# Mutating an antibody Fv against a HicB-like antitoxin domain protein

The target was the HicB-like antitoxin of toxin-antitoxin system domain-containing protein.

Target sequence: MIRTYQYYAIFNFAEDGINVTFPDLPGCITCGDSVDEALLMAKEALELFLDGEPVEDIPPPQWLMPELLNLKDKAYLIEASITYY

Starting Fv, with heavy chain (HC) and light chain (LC) each numbered sequentially: VH: DVQLQESGPSLVKPSQTLSLTCSVTGDTSTSKLWSWIRKFPGNRLEYMGYVNSLGLTLYNPSLKSRISITRDTSKNQYYLDLNSVTTEDTATYYCANLLRGYWGQGTLVTVSA VL: DIVLTQSPATLSVTPGNSVSLSCRASQSVGTYLHWYQQKSHESPRLLIKYASRLESGIPSRFSGSGSGTDFTLSINSVETEDFGMYFCQQWYVQRLTFGGGTKLEIK

Modelled complex:
């Protein structure tokens, strides 16, 4: 069984790269040197965070809206697919 | 069961570096985040930061110039270094997996001349 | 920082009675609000996650409610083992803070 999860990630553009955080998922962070790399890293970080978690323990996406993201950063919707056996 | 144990000095002099170790035993296969938290006299809790399964850290901004959290996954150990301590850093220090609600028993560190 | 203000600071109650503890956030944190209990000489214990989800192994007399800025922890029919400190904690945008705590003590 495959389930698909979607969470917004915040991309913070710093001098030495892009810092990626997930508001809904404490500890789910990564980084990349470009937007394309950061998108790939975000997907992998999300997959790693969700892997091995029972469906009932996965936080629902609750990040509320762009107005909560008024800090010069950009939001990207990240999708991950997790296989359950 | 997962168990967390803090270890390190109980007394540190001002201006020195406070260094603590968190040793984790048991099943850690579901763990994604390892955190340090401290409780000051007067029961105020302060989140210090974490290291995740990718080895990336995020620190409380009030500490970011002084704090370092590192890990040795081969030993299942996680480390806190806090530089340039003052008496205001006197607290009970906990390591924790906040996603699972696992906490160590805490270790009191006193900063005194 | 997102400031969490807990009230009252101390709450005295006779066992068997019910109580409610308040936590207010300085800005909206959605439902990213969790409750901990800490008894003397013990480590914090997670009671409620995401405002209202009872953690496994926690007695059903505990419940949580609220969203945004106003949150409540309720204890129905307080038992003697419930006395101690109670903290709220929020995890909005990786900026984790704790409330100042409420001490629940025997009346």

All structures and binding outcomes here are computed predictions, and none was measured in an experiment.

## The CDR1 loops and their partners

The first variant, HC K32V + LC Q94V, sent computed binding far below that of the starting design. HC Lys32, in CDR-H1, had hydrogen-bonded to the backbone of target Asp51. LC Gln94, in CDR-L3, had lain against target Thr21, Pro26 and Ile29 while hydrogen-bonding to the backbone of target Phe22, Leu25 and Gly27. Valine's side chain cannot make such bonds, a plausible cause, but the variant could not be placed reliably on the target and neither mutation was tested alone.

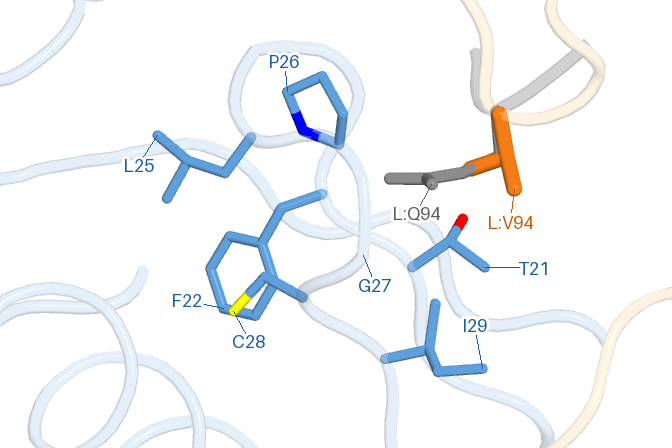
LC Q94V laid onto the earlier pose beside target Thr21 to Ile29, with the old side chain gray, the new one orange and the target blue. These views use one predicted model apiece and draw its polar contacts as dashes; the discussion ignores those that don't recur across predictions.

With LC Y32H, the modelled interaction got stronger. In CDR-L1, Tyr32 had hydrogen-bonded to target Asp24 and packed against both it and Gln62. Histidine gave up the bond but kept the packing and added target Pro60, suggesting that the smaller ring fitted this spot better. Elsewhere, LC Tyr92 gained contact with target Pro23, and HC Asn52 lost a hydrogen bond to the backbone of target Ile29. This variant became the best design so far.

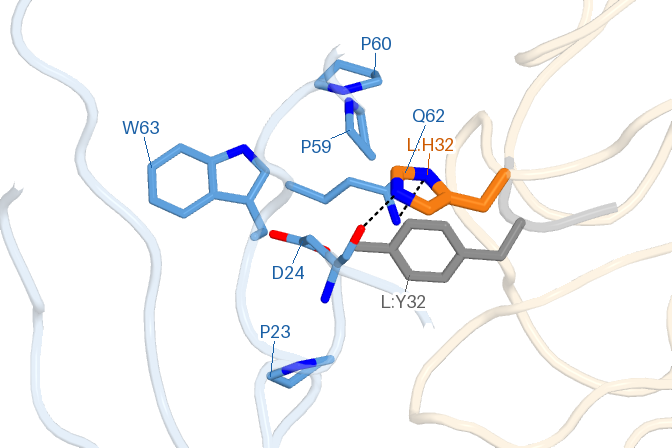
LC Y32H among target Pro23, Asp24, Pro60 and Gln62.

HC L33V + LC W91D was predicted to be very harmful. HC Leu33 had rested on target Gly27 and LC Trp91 on the adjacent Pro26, and with both replaced, no dependable complex emerged. Putting a charge against a nonpolar proline ring seemed the likelier problem, although this pair alone could not establish that.

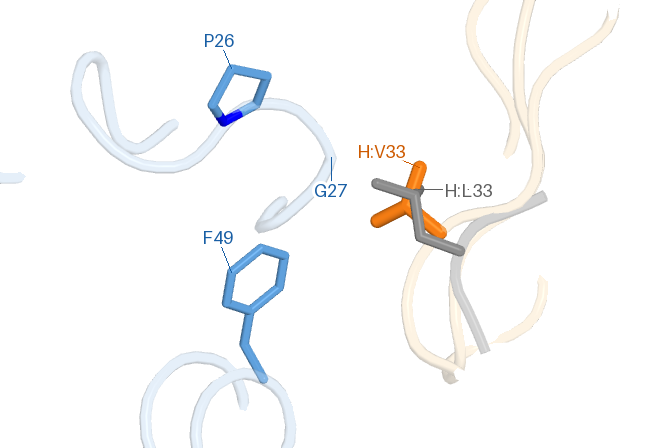
HC L33V near target Pro26, Gly27 and Phe49.

Computed binding also fell steeply for LC H32N + LC R53E. The variant, whose position on the target was uncertain, lacked the histidine ring that had met target Asp24, Pro60 and Gln62. It also lacked LC Arg53, a CDR-L2 residue that had hydrogen-bonded to the backbone of target Glu56 and Ile58. Glutamate cannot donate those bonds and might be repelled by this acidic stretch, but either mutation could have been responsible.

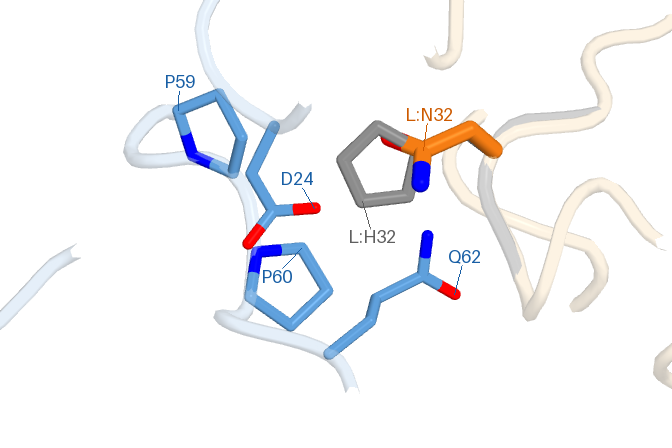
LC H32N laid onto the earlier pose, with target Asp24, Pro59, Pro60 and Gln62.

LC H32Y + LC R53Q made the modelled interaction weaker. The restored tyrosine touched target Asp24 and Gln62 and hydrogen-bonded to Asp24 and the Pro60 backbone, while LC Thr31 gained a bond to Gln62. However, LC Gln53 found no lasting partner, neither LC Tyr32 nor LC Tyr50 packed against target Pro60, and LC Val93 lost its packing with target Pro23. The new hydrogen bonds apparently did not make up for these losses.

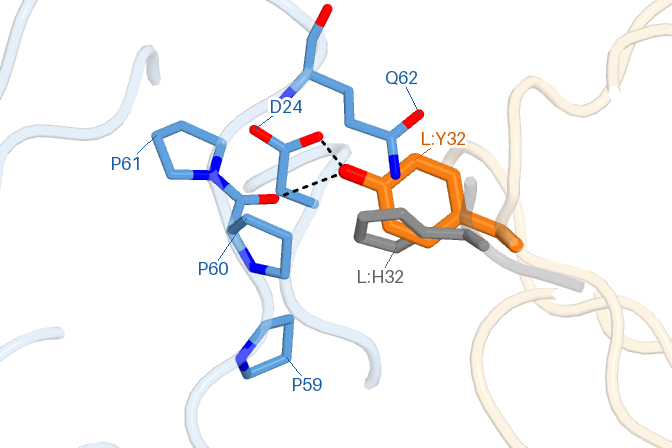
LC H32Y beside target Asp24 and Pro59 to Gln62.

A single CDR-L1 mutation, LC G30H, brought computed binding down sharply. Gly30 had only grazed target Gln62, and histidine made no consistent contact in its place. LC Thr31 lost its backbone hydrogen bond to Gln62, LC Lys49 its salt bridge to target Asp57, and HC Leu99 its contact with target Pro26, although HC Asn52 recovered its bond to target Ile29. Glycine permits backbone shapes that other residues resist, so the loop may have depended on it.

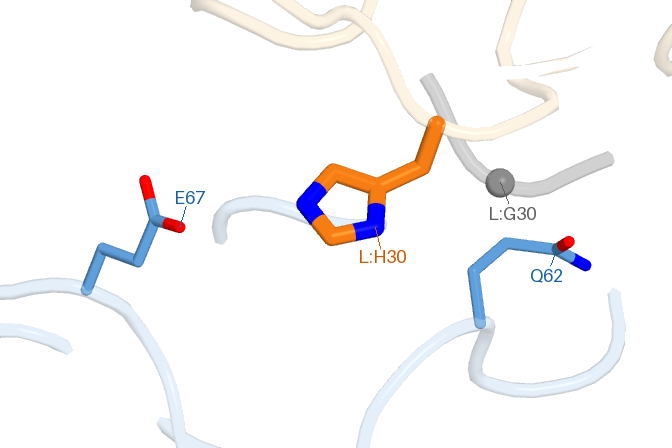
LC G30H with target Gln62 and Glu67.

Next door, LC V29R was predicted to be harmless, though no improvement. The backbone of Val29 had hydrogen-bonded to target Gln62, which arginine merely brushed. LC Thr31 lost its backbone bond to Gln62 too, while HC Leu33 picked up target Pro26. These two hydrogen bonds therefore looked dispensable, and the His32 design was kept.

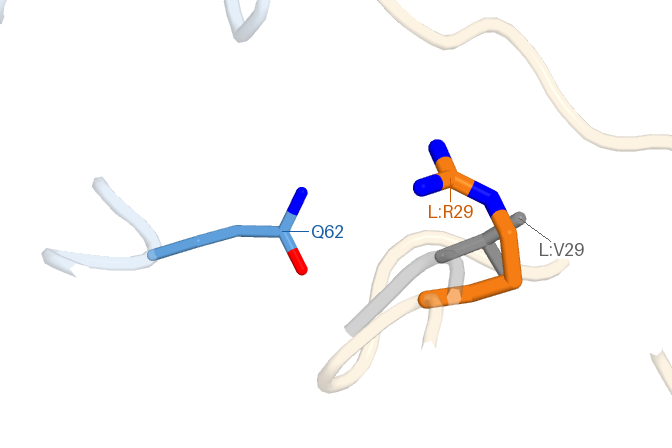
LC V29R beside target Gln62.

Computed binding went down with LC H32F. Phenylalanine still covered target Asp24 and Gln62 but missed Pro60. LC Tyr50 lost Pro60 as well and LC Tyr92 lost target Pro23, although LC Thr31 gained a hydrogen bond to Gln62. An aromatic ring was evidently not enough: like tyrosine, phenylalanine may have been too bulky to settle where histidine did.

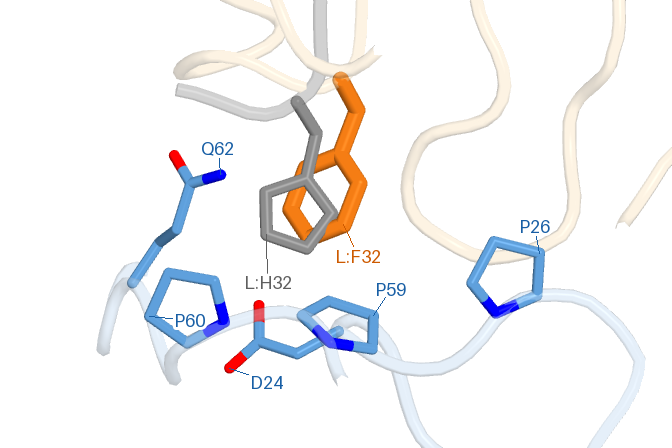
LC H32F among target Asp24, Pro26, Pro59, Pro60 and Gln62.

## The CDR2 loops and their partners

For HC L54G + LC R53E, the modelled interaction became much weaker. Glycine removed the CDR-H2 side chain that had leaned on Leu48 in a target helix, and glutamate again replaced the donor to the backbone of target Glu56 and Ile58. No trustworthy binding geometry was found. Two poor variants now shared LC Glu53, which made it suspect, though each had a second mutation.

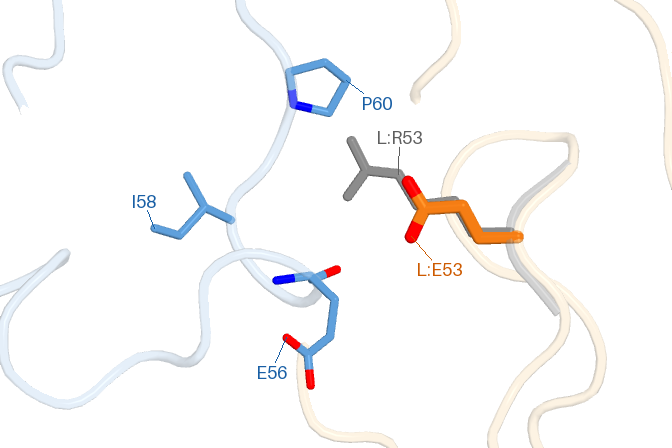
LC R53E laid onto the earlier pose, facing target Glu56, Ile58 and Pro60.

HC Y50N + LC Y92E left computed binding about where it was and was not carried forward. HC Tyr50 had covered target Gly27 and Ile29, whereas asparagine held no steady contact. LC Tyr92 had touched target Pro23, Gln62 and Leu68; glutamate instead hydrogen-bonded to Gln62, at the price of sitting near the like charge of target Asp24. HC Leu33 gained target Pro26. Either these tyrosines contributed little, or gains and losses cancelled.

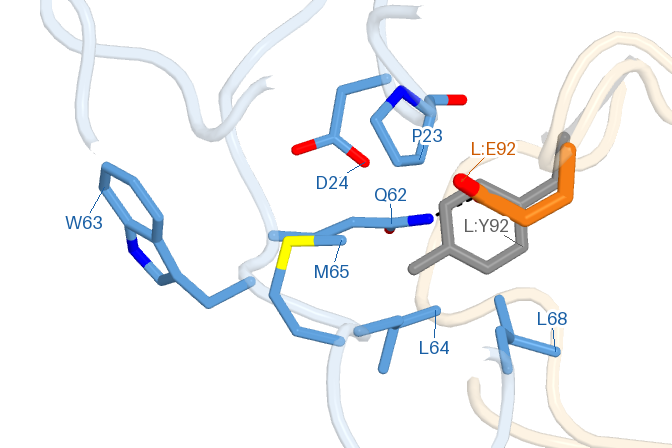
LC Y92E near target Pro23, Asp24, Gln62 and Leu68.

HC Y50L + LC Y50K caused a large drop in computed binding. It removed the HC ring from target Gly27 and Ile29 and the LC ring from target Pro59 and Pro60, and the model could not settle on a complex. Because HC Tyr50 had just proved replaceable, suspicion fell more on the LC mutation, since lysine lacks the flat face that suits proline rings. Neither change was isolated, however.

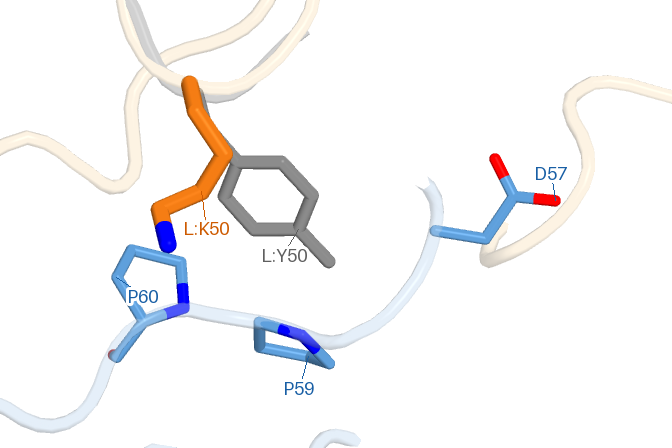
LC Y50K laid onto the earlier pose, next to target Asp57, Pro59 and Pro60.

## CDR-L3 and the target loop around Pro26

On its own, LC W91D was predicted to be severely harmful. Tryptophan had offered target Pro26 a nonpolar surface, and with aspartate the Fv had no convincing placement. Burying a carboxylate there would probably cost it its surrounding water with little in return. This mutation was thus enough to account for the earlier result with HC L33V + LC W91D.

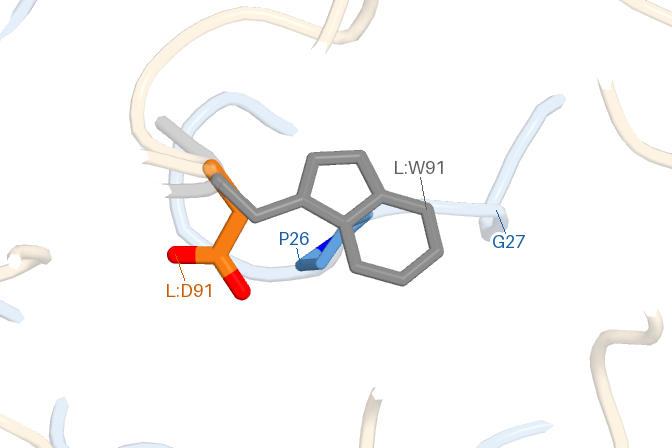
LC W91D against target Pro26 and Gly27.

Computed binding went up with HC L33V + LC V93N, which became the best design so far. HC Val33 touched target Gly27 just as leucine had. LC Asn93 kept both the packing and the backbone-to-backbone hydrogen bond with target Pro23, and exchanged target Leu68 for Pro66. Hydrogen bonds appeared elsewhere, from LC Thr31 to target Gln62 and from HC Asn52 and LC Tyr92 to the backbone of target Ile29 and Leu64, respectively. The gain may have come from a subtle reseating of the interface, and could not be assigned to either mutation.

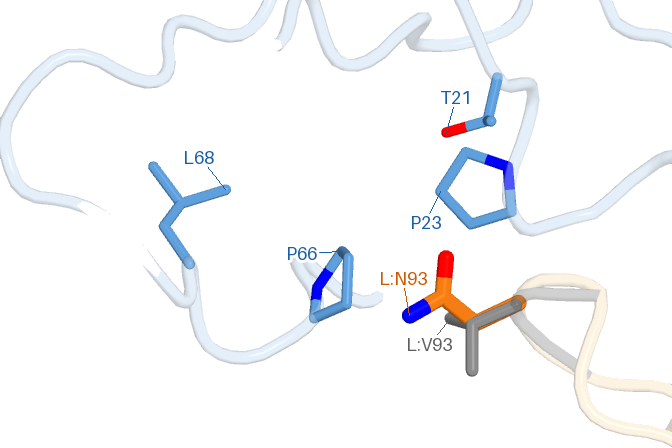
LC V93N near target Thr21, Pro23, Pro66 and Leu68.

LC W91I + LC L96Y strengthened the modelled interaction again. Isoleucine preserved the contact with target Pro26. LC Leu96 had not engaged the target consistently, but tyrosine reached Pro26 and hydrogen-bonded to the backbone of target Gly27. HC Leu98 also joined in on Pro26, and new hydrogen bonds linked the LC Val29 backbone to target Gln62 and LC His32 to the backbone of target Asp24. LC Gln94 let go of Pro26, and LC Tyr92 stopped packing against target Leu64. Shrinking one side chain may have made room for enlarging the other, and the pair was carried forward in the new best design so far.

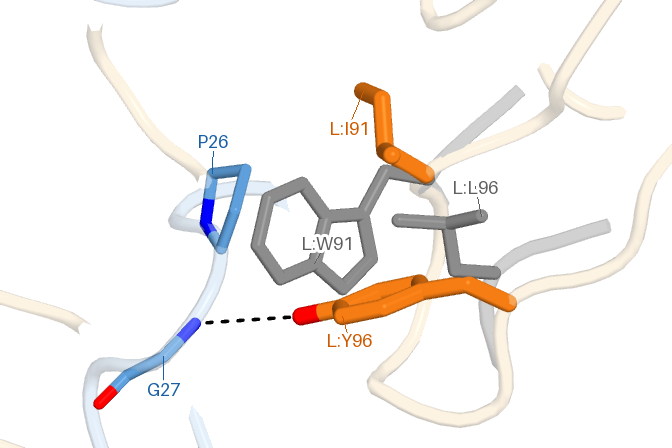
LC W91I + LC L96Y around target Pro26 and Gly27.

## The light chain along target Glu56 to Gln62

In this new background, LC G30H lowered computed binding greatly once more. Glycine had only skimmed target Gln62 and Leu64, and histidine now packed against Gln62. Yet LC Val29 and Thr31 lost their backbone hydrogen bonds to it, and HC Lys32 lost target Leu48. The same two bonds had gone without penalty in LC V29R, so the contacts did not fully explain so large a fall.

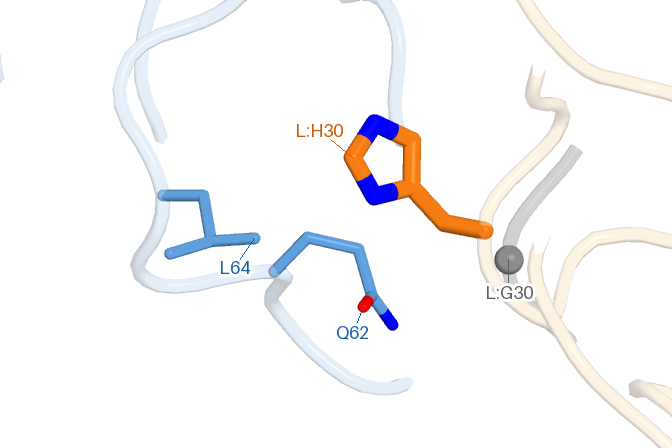
LC G30H beside target Gln62 and Leu64.

The modelled interaction was far weaker with LC H32Q. Histidine had packed against target Asp24, Pro60 and Gln62 and hydrogen-bonded to Gln62 and the Asp24 backbone. Glutamine managed only a hydrogen bond to Asp24 and packing with Gln62. LC Tyr50 lost target Pro60, while LC Arg53 and Val29 lost their bonds to target Ile58 and Gln62, respectively. Polarity alone seemed unable to stand in for the compact ring.

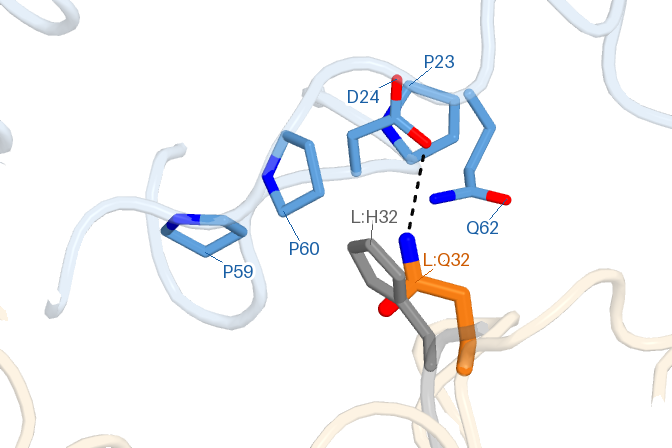
LC H32Q among target Pro23, Asp24, Pro59, Pro60 and Gln62.

LC G30H + LC R53K was predicted to do substantial harm. LC His30 both touched and hydrogen-bonded to target Gln62. LC Lys53 kept the bond to the backbone of target Glu56 and traded the one to Ile58 for a salt bridge with Asp57. The losses at LC Val29, LC Thr31 and HC Lys32 matched those of LC G30H alone, which could account for the outcome and left lysine's own effect unresolved.

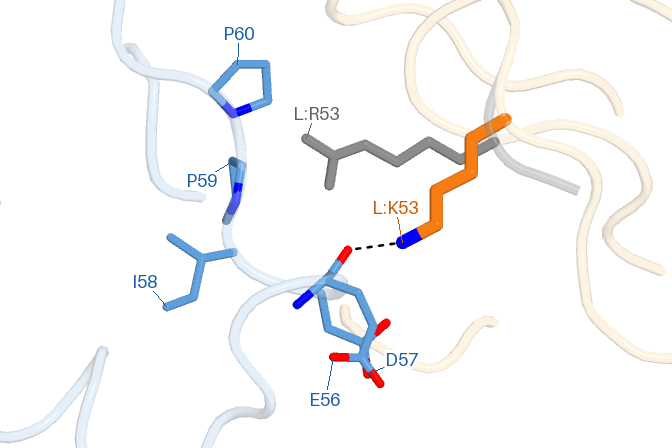
LC R53K along target Glu56 to Pro60.

## The interface as a whole

The best design overall combined HC L33V + LC Y32H + LC W91I + LC V93N + LC L96Y. Its computed binding was far above the starting design's, and its interface was predicted with confidence.

Its sequence: VH: DVQLQESGPSLVKPSQTLSLTCSVTGDTSTSKVWSWIRKFPGNRLEYMGYVNSLGLTLYNPSLKSRISITRDTSKNQYYLDLNSVTTEDTATYYCANLLRGYWGQGTLVTVSA VL: DIVLTQSPATLSVTPGNSVSLSCRASQSVGTHLHWYQQKSHESPRLLIKYASRLESGIPSRFSGSGSGTDFTLSINSVETEDFGMYFCQQIYNQRYTFGGGTKLEIK

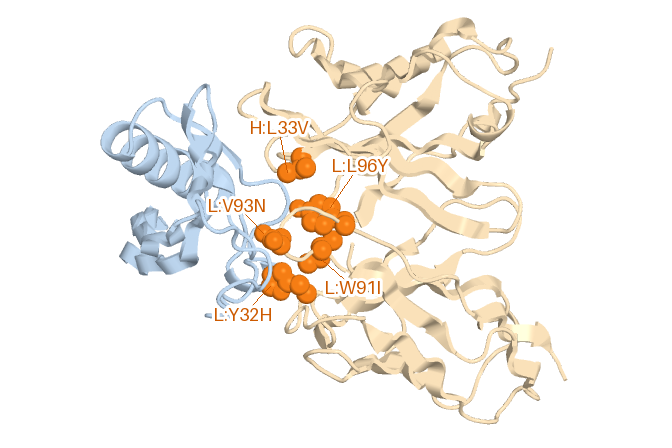
The final complex, with the target pale blue, the binder pale orange and the side chains that differ from the start as orange spheres.

The predictions favored nonpolar cover for target Pro26, supplied by LC Ile91, LC Tyr96, HC Leu98 and HC Leu99. They also favored hydrogen bonds to the surrounding target backbone, from LC Asn93, LC Gln94, LC Tyr96 and HC Asn52. At target Asp24, Pro60 and Gln62, the preferred partner was a small polar ring, LC His32, with aromatic LC Tyr50 over target Pro59 and Pro60.

Less directly tested, but retained throughout, were HC Leu54 on the target helix at Ala45 and Leu48 and the positive side chains facing the acidic stretch. HC Lys32 and Arg100 paired with target Glu53, LC Lys49 paired with Asp57, and LC Arg53 bonded to the nearby backbone.

The predictions argued most clearly against aspartate at LC 91, histidine in place of LC Gly30, and phenylalanine, tyrosine or glutamine in place of LC His32. On the weaker evidence of paired mutations, they also discouraged glutamate at LC 53, lysine at LC 50 and valine at LC 94 or HC 32.